# Designing an antibody Fv against glycine cleavage system H protein

Our target is the glycine cleavage system H protein from *Sedimenticola*; the sequence shown may be one domain of it. The structures and binding effects in this talk are all computational predictions, and no experimental measurements were used.

Target sequence: MQLPDDRRYSPEHVWALVENNELVVGITDHAQSALGSVVSLDLPAKGQNICTSDICGTIESMKTASDLIAPLNARVVDINDSVEMDPEMINEDPYGEGWLLRLTEFDMEEYHKLLDAGSYQELIE

Starting design, VH (H:) and VL (L:), each chain numbered sequentially: VH: EVQLVQSGAEVKKPGASVKVSCKASGFPFLFYSMHWVRQRPGQGLEWIGWIVTSSGFAMFDPKFQGKARITVDASISTAYLELSRLRSDDTAVYYCSRTYLDYWGQGTLVTVSS VL: AVVMTQTPLSLPVTLGQPASISCKSSQSLLSSNGNAWLNWFQQRPGQSPKRLIYLVSNRDSGVPDRFSGSGSGTDFTLKISRVEAEDLGVYYCWQGTYFPDTFGQGTKLEIK

A model of the two together, with the target as the first chain:
Amino acid sequence: MQLPDDRRYSPEHVWALVENNELVVGITDHAQSALGSVVSLDLPAKGQNICTSDICGTIESMKTASDLIAPLNARVVDINDSVEMDPEMINEDPYGEGWLLRLTEFDMEEYHKLLDAGSYQELIE
Amino acid sequence: EVQLVQSGAEVKKPGASVKVSCKASGFPFLFYSMHWVRQRPGQGLEWIGWIVTSSGFAMFDPKFQGKARITVDASISTAYLELSRLRSDDTAVYYCSRTYLDYWGQGTLVTVSS
Amino acid sequence: AVVMTQTPLSLPVTLGQPASISCKSSQSLLSSNGNAWLNWFQQRPGQSPKRLIYLVSNRDSGVPDRFSGSGSGTDFTLKISRVEAEDLGVYYCWQGTYFPDTFGQGTKLEIK
């Protein structure tokens, strides 16, 4: 399993990447592999605030459903329309085109408390 | 220290437009959103909208769609509120504020009278 | 949009006595962890609003501990344990959970 080291990770298997002063969020390769083929999503609306450790969405697969857990306090700027139309993109490219949310209004100090790739690797072993 | 300094009071005639500025200092501007809030004379606070300073993406309360426009000039850490087709009931104090409304500008009185 | 209803709209007080302001939302603001994007603001006469409380119950830096926030779901309360002269003004609740952000109508705290 390949973990990018340009981003941070939550214990709930959410990755977070700072890009152009916004936060891009998705689920890890570990999480998508455990879920299996993703068939549907329920994501928060644009302009909505989300709180650290709250359920902010749901990801359904052929096998099961999982809660999407917010990694930080933030406000939703965008959602990935492509994965809502083609959810298996999450399985195919979880760290790229399988992104879920773009967020703003997050605290960089709280971002730096998230796990780096090495610490997340230790968690999932 | 965080500061939000707004442009001075404006007097306008009905049908005109106005552009209020909000200059930010003391924080990394592109990591915060900017909000605009209206307070008409003797009334409460009304949220107008917000802008993502890094991208320029803005959203507005439906009441202000077509009335308000929010922009930024990141090079001078400044947000703007533009109001068009002013009417007398647009007379108010207009405040800028930062993420989660934690810090507020001093307010800008816009008076619309014939 | 979420309607925030404050009661009372006018609250006459005796200095040194407690005060309590209610804010009710038209729909639940409660997240799965019990958090809510609900803030309280104070506006003294002639001044800009100032944030007192964020996320229901957290006091901002420099806010006296006589101010406290509580509540969940649709019902939220700001309490002042012992009103001082500097506390006079208008208090607003605000929600940011659902777009668009909305304020309560305000509660004017004034001398009885």

## Trial 1: H:Y100D, L:W37F, L:Y98H, L:D101Q

The first trial made four changes to the starting design, our first parent: H:Y100D in CDR-H3, L:W37F in CDR-L1, and L:Y98H and L:D101Q in CDR-L3. Together they ranked far worse, so the parent stayed as it was.

In the parent, the side chain of H:Y100 hydrogen-bonded to the backbone of the target's E105 and lay against that residue. L:W37 covered the target's N49, I50, C51 and N73, L:D101 formed a salt bridge with the target's R75, and L:Y98 had no steady contact. The variant could not be placed reliably, so its new contacts are unknown. Part of the predicted loss may be electrostatic, since D100 would bring negative charge towards E105 and Q101 gives up the charge that paired with R75. Four changes at once cannot tell us how much each one cost.

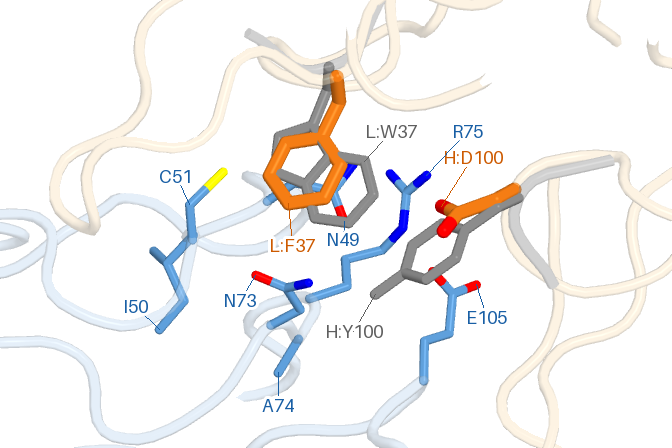
L:W37F and H:Y100D laid onto the earlier design's pose, with old side chains in gray, new ones in orange and target residues, including N49, C51, R75 and E105, in blue. Dashes in these pictures mark polar contacts in a single prediction; the text counts only contacts that most of the models share.

## Trial 2: H:S33V, H:H35F, H:F57I, L:L55F

Next came H:S33V and H:H35F in CDR-H1, H:F57I in CDR-H2 and L:L55F in CDR-L2. The set ranked about level with the parent and was not carried forward.

H:S33 and H:H35 had both hydrogen-bonded to the target's E105. V33 instead touched T104 and E105, while F35 moved against R75. L:F55 rested on N73, and the light chain's contacts with D54 were rearranged. The new nonpolar contacts may have made up for the lost hydrogen bonds, but only the group was tested, so neither heavy-chain swap can be called neutral by itself.

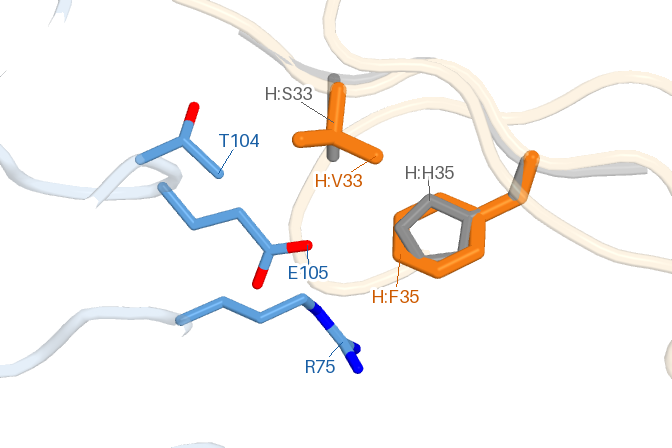
H:S33V and H:H35F beside the target's R75, T104 and E105.

## Trial 3: H:F57I

This trial took one change from that group, H:F57I in CDR-H2, and made it alone. Predicted binding was essentially unchanged, and the parent stayed.

Phenylalanine made only glancing contact with the target's V77, and so did isoleucine. A side chain that touches so little probably has little to lose when it is trimmed.

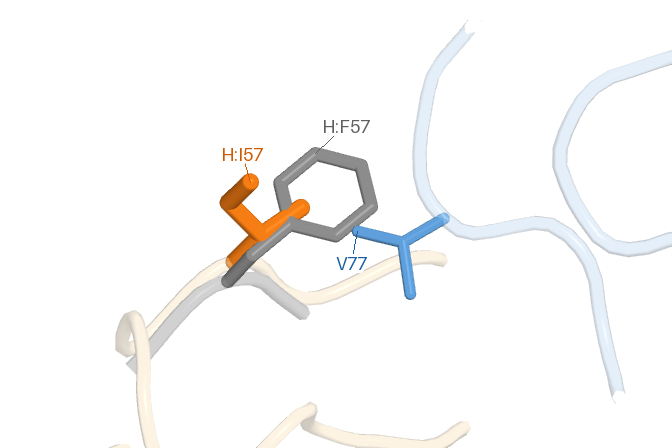
H:F57I near the target's V77.

## Trial 4: H:T99S, H:Y100N, L:S31M, L:W37F

Four changes again: H:T99S and H:Y100N in CDR-H3, with L:S31M and L:W37F in CDR-L1. The combination ranked far worse, and the parent was kept.

Four contacting residues changed at once. H:T99 had touched the target's E105, and H:Y100 had hydrogen-bonded to its backbone. L:S31 had hydrogen-bonded to D54, and L:W37 had covered the strand from N49 to C51 as well as N73. No reliable placement came back for the variant. Both aromatic residues became smaller, and the lost surface may have contributed, but the trial does not separate the four.

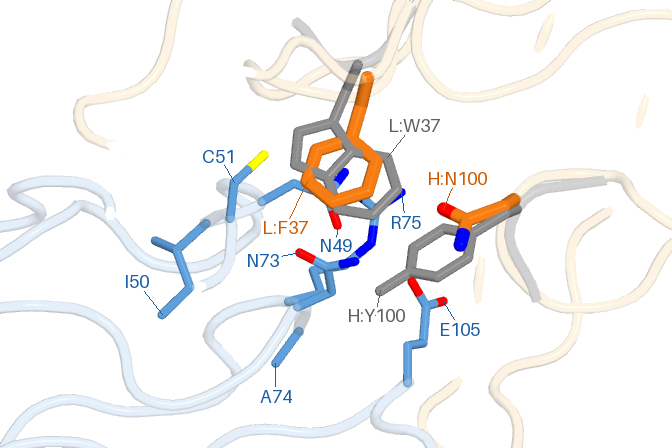
L:W37F and H:Y100N laid onto the earlier design's pose, with the target's N49, I50, C51, N73, A74, R75 and E105.

## Trial 5: H:S55W

Here a single change, H:S55W, went into CDR-H2. It ranked worse than the parent and was dropped.

H:S55 was a small residue hydrogen-bonded to the target's E22. Tryptophan is far larger, and its position could not be modelled with confidence. The likeliest reading is that so much bulk did not suit a spot occupied by serine, with the polar link to E22 probably lost as well.

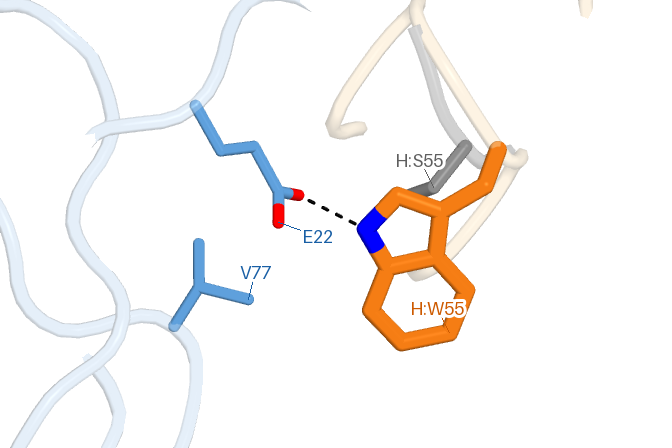
H:S55W near the target's E22 and V77.

## Trial 6: H:Y100K

We return to CDR-H3 for H:Y100K, made alone. This change was predicted to improve binding, and it became part of the new parent.

The tyrosine side chain had hydrogen-bonded to the backbone of the target's E105 and lain against the residue. The lysine side chain kept a hydrogen bond to that backbone and added a salt bridge with E105. Positive charge facing negative charge is a plausible reason for the gain.

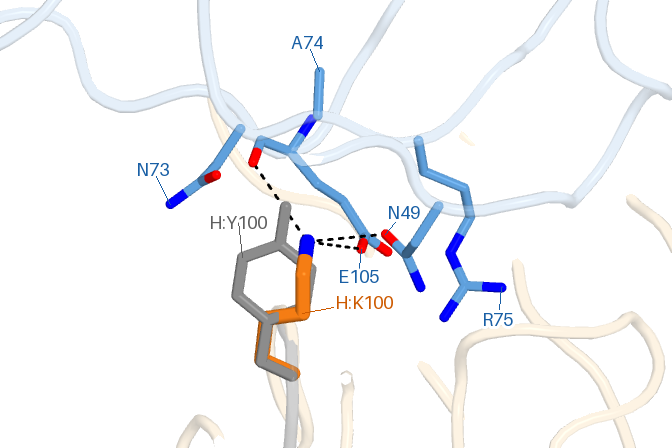
H:Y100K with the target's N49, N73, A74, R75 and E105.

## Trial 7: H:F31Y

With K100 in place, the next change was H:F31Y in CDR-H1. It ranked about the same as the parent and was not adopted.

Phenylalanine had touched the target's N21, F106 and M108. Tyrosine held on to N21 and M108 and gained a hydrogen bond to N21, but lost F106. The polar gain and the aromatic loss may simply have balanced.

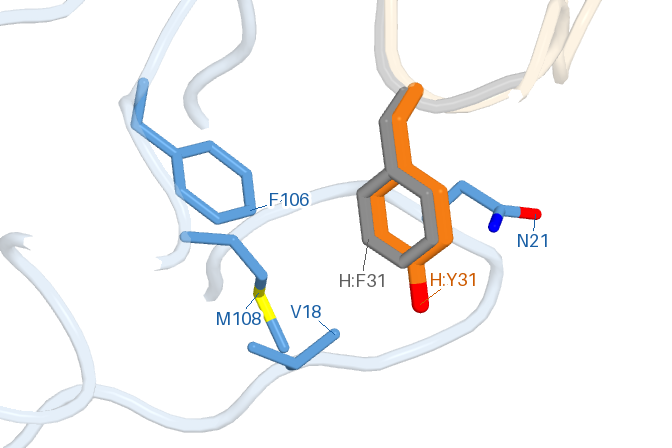
H:F31Y among the target's V18, N21, F106 and M108.

## Trial 8: L:D101V

This trial changed CDR-L3 at one position, L:D101V. It ranked far worse, and the parent stood.

L:D101 had formed a salt bridge with the target's R75. Valine carries no charge and cannot replace that bond, which is probably a large part of the predicted loss. The variant had no reliable placement, so we cannot say what else shifted.

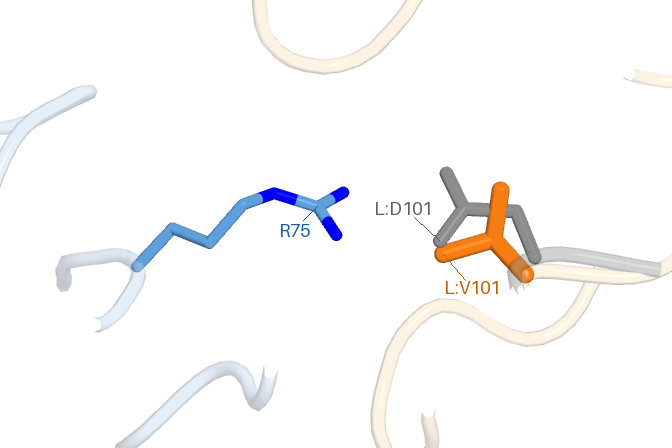
L:D101V laid onto the earlier design's pose, beside the target's R75.

## Trial 9: H:S54D

Back in CDR-H2, the change was H:S54D. The ranking hardly moved, and the parent was retained.

The serine side chain had hydrogen-bonded to the backbone of the target's N20 and to E22, and it touched N21. Aspartate touched N20 and N21 and hydrogen-bonded to N21, but its bond to E22 was gone. Nearby, H:L30 lost N21, and H:F31 lost F106 and M108. These losses would suggest a drop, so the contacts do not explain why the ranking held.

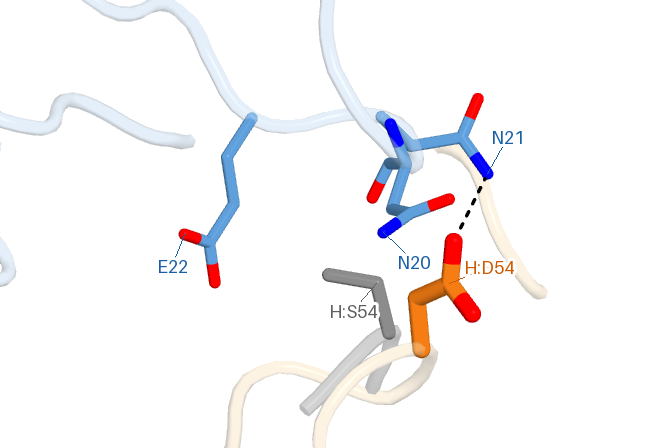
H:S54D near the target's N20, N21 and E22.

## Trial 10: H:V52N

Two positions along in CDR-H2, the trial made H:V52N. It was predicted to impair binding, and the parent remained.

Valine had touched the target's E22, V77 and T104. Asparagine hydrogen-bonded to E22 and still reached V77, but it lost T104, and H:S54 and H:S55 both lost their hydrogen bonds to E22. A polar side chain is probably a poorer match for V77 than valine was.

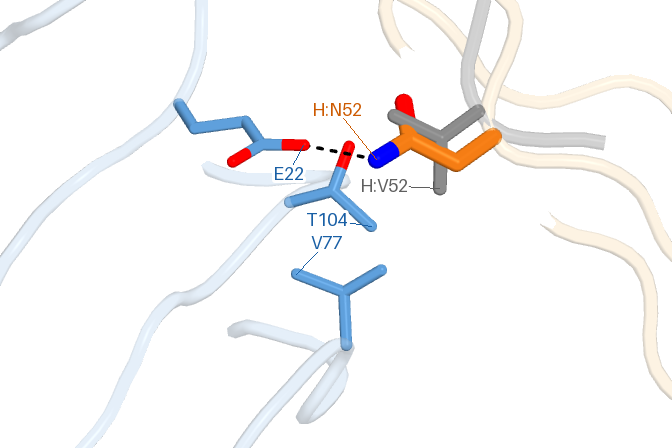
H:V52N with the target's E22, V77 and T104.

## Trial 11: H:T99S

In CDR-H3, H:T99S was made alone. It ranked better, and S99 joined K100 in the parent.

Threonine touched the target's E105, and serine did the same. The swap removes one methyl group and keeps the hydroxyl, yet the listed contacts are identical, so they do not explain the improvement.

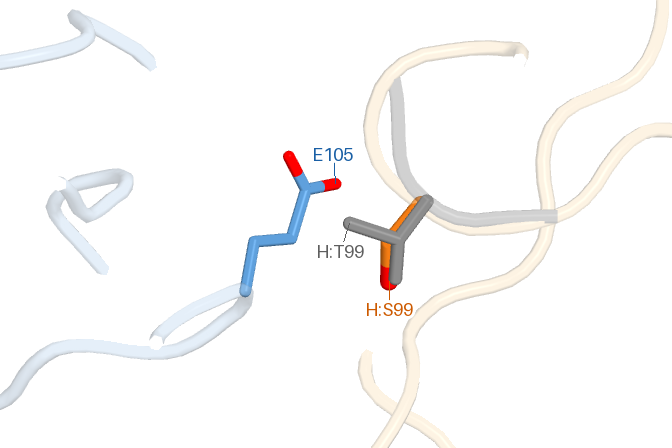
H:T99S beside the target's E105.

## Trial 12: L:S31M

The next change was L:S31M in CDR-L1, again alone. It was predicted to improve binding and was carried forward.

Serine had hydrogen-bonded to the target's D54 and rested against it. Methionine gave up that bond, stayed against D54 and reached C51. L:S32 gained a hydrogen bond from its backbone to D54, while L:N33 lost one to the same residue. The longer, nonpolar side chain may have gained more through contact than serine had through its bond.

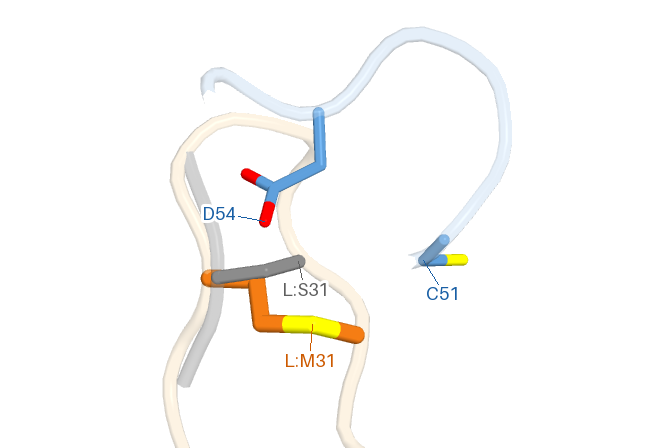
L:S31M with the target's C51 and D54.

## Trial 13: H:F31W

At CDR-H1, the parent now received H:F31W. It ranked about the same, so phenylalanine stayed.

Phenylalanine was touching the target's V18, N21 and F106. Tryptophan kept all three and added M108, and H:F57 picked up contact with V77. More contact did not bring a better ranking, and the contacts do not tell us why.

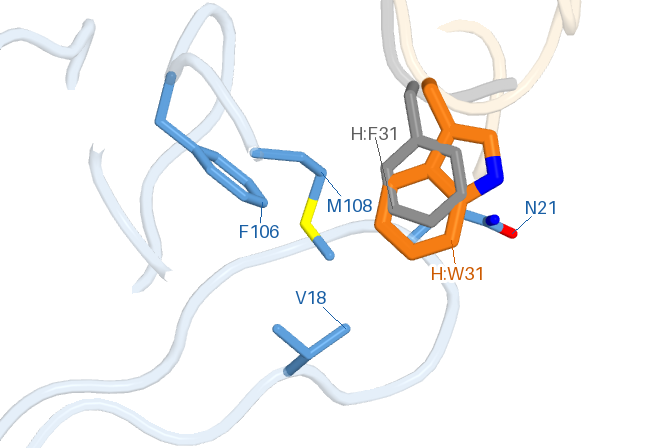
H:F31W among the target's V18, N21, F106 and M108.

## Trial 14: L:S32K

In CDR-L1, beside the new methionine, came L:S32K. It ranked worse, and serine was kept.

The serine side chain had hydrogen-bonded to the target's D54 and to the backbone of I55. Lysine lost both, keeping only the hydrogen bond from its own backbone to D54 and its contact with I55. L:W37 also lost C51. Positive charge near D54 might sound attractive, but no salt bridge formed, and the lost side-chain bonds probably mattered more.

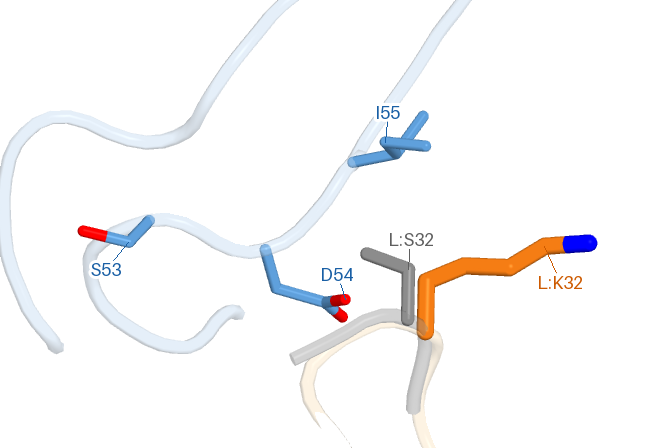
L:S32K near the target's S53, D54 and I55.

## Trial 15: H:F31Y, H:M34I, H:V52P, L:Y98H

This trial combined H:F31Y and H:M34I in CDR-H1, H:V52P in CDR-H2 and L:Y98H in CDR-L3. The set ranked better, and all four changes entered the parent.

Tyrosine kept the target's V18, N21 and F106 and added M108. P52 touched V77 and T104, just as valine had. Positions H:34 and L:98 had no steady contact before or after. Elsewhere, H:S54 gained contact with N21 and E22, and H:M59 with G47. The added contact may have helped, but the gain belongs to the group. H:F31Y alone had been neutral in an earlier parent.

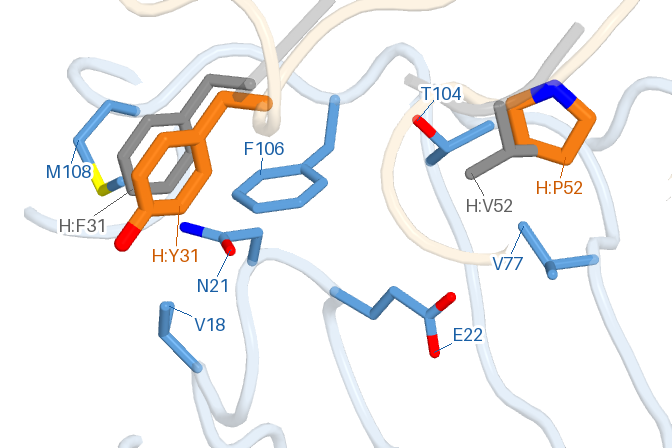
H:F31Y and H:V52P with the target's V18, N21, E22, V77, T104, F106 and M108.

## Trial 16: H:S99D

In CDR-H3, H:S99D was made alone. It ranked about level with the parent, and serine stayed.

Both side chains touched the target's E105, but aspartate brought a like charge close to it. H:K100 shifted too: it lost its hydrogen bonds to E105, formed a salt bridge with that residue and hydrogen-bonded to N49. The new salt bridge may have offset the repulsion.

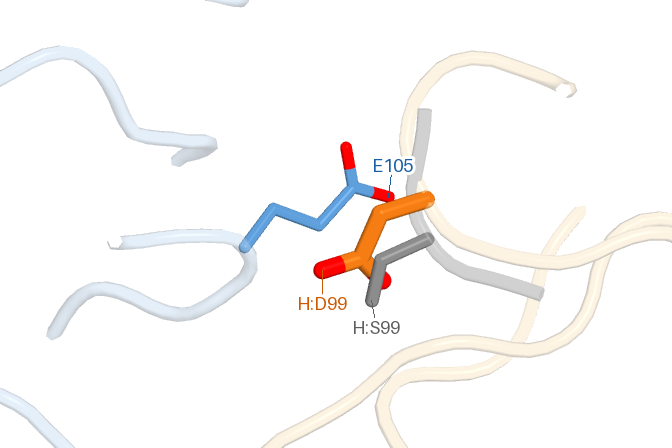
H:S99D beside the target's E105.

## Trial 17: H:Y31F, H:S55G, H:S99H, L:G96N

This trial joined H:Y31F in CDR-H1, H:S55G in CDR-H2, H:S99H in CDR-H3 and L:G96N in CDR-L3. It ranked far worse, and the parent was unchanged.

F31 lost the target's M108 but kept V18, N21 and F106. G55 gave up a slight contact with E22 and V77. H99 still touched E105, and N96 kept its backbone's hydrogen bond to N49. H:K100 exchanged its own backbone's hydrogen bond to E105 for a salt bridge. These modest shifts do not explain so large a drop, and no single change can be blamed.

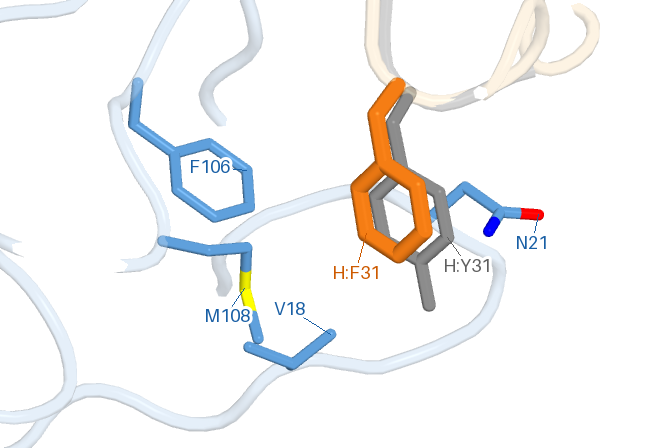
H:Y31F among the target's V18, N21, F106 and M108.

## The best design

The best design overall was the parent set by the combined changes H:F31Y, H:M34I, H:V52P and L:Y98H, which also carried H:Y100K, H:T99S and L:S31M. It ranked far better than the starting design, with a confidently predicted interface.

Best design: VH: EVQLVQSGAEVKKPGASVKVSCKASGFPFLYYSIHWVRQRPGQGLEWIGWIPTSSGFAMFDPKFQGKARITVDASISTAYLELSRLRSDDTAVYYCSRSKLDYWGQGTLVTVSS VL: AVVMTQTPLSLPVTLGQPASISCKSSQSLLMSNGNAWLNWFQQRPGQSPKRLIYLVSNRDSGVPDRFSGSGSGTDFTLKISRVEAEDLGVYYCWQGTHFPDTFGQGTKLEIK

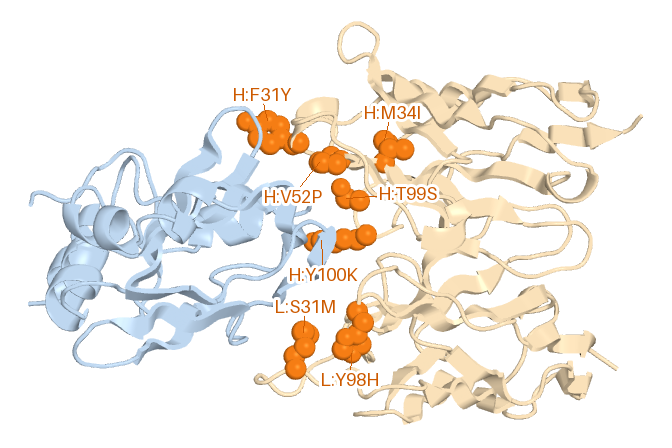
The whole final complex, with the target in pale blue, the binder in pale orange and the side chains that differ from the start as orange spheres.

## What this target wants from a binder

The predictions favor matching charge first. The target's R75 wants a negative partner, and L:D101 supplies it; losing that aspartate alone was very costly. The target's E105 is well served by a positive side chain at H:100, where lysine outranked tyrosine. Next door at H:99, small serine ranked above threonine, and aspartate brought no gain.

Around the target's D54 and I55, L:32 favors a small side chain that can hydrogen-bond, and lysine was a poor substitute. L:31 favors methionine, which reaches C51. L:W37 covers N49 to C51 and N73. Keeping it is prudent, although its replacement by phenylalanine was only seen inside groups that failed.

On the heavy chain, H:31 lies against V18, N21, F106 and M108 and accepts any of the three aromatics tried, with no clear favorite. H:52 faces V77 and T104 and favors a nonpolar residue: asparagine ranked worse, while proline came in with a successful group. At H:55, near E22, avoid tryptophan's bulk.

Other positions leave more room. H:F57I and H:S54D changed little when made alone. H:33 and H:35 tolerated nonpolar replacements as part of a group, so their hydrogen bonds to E105 may not be essential.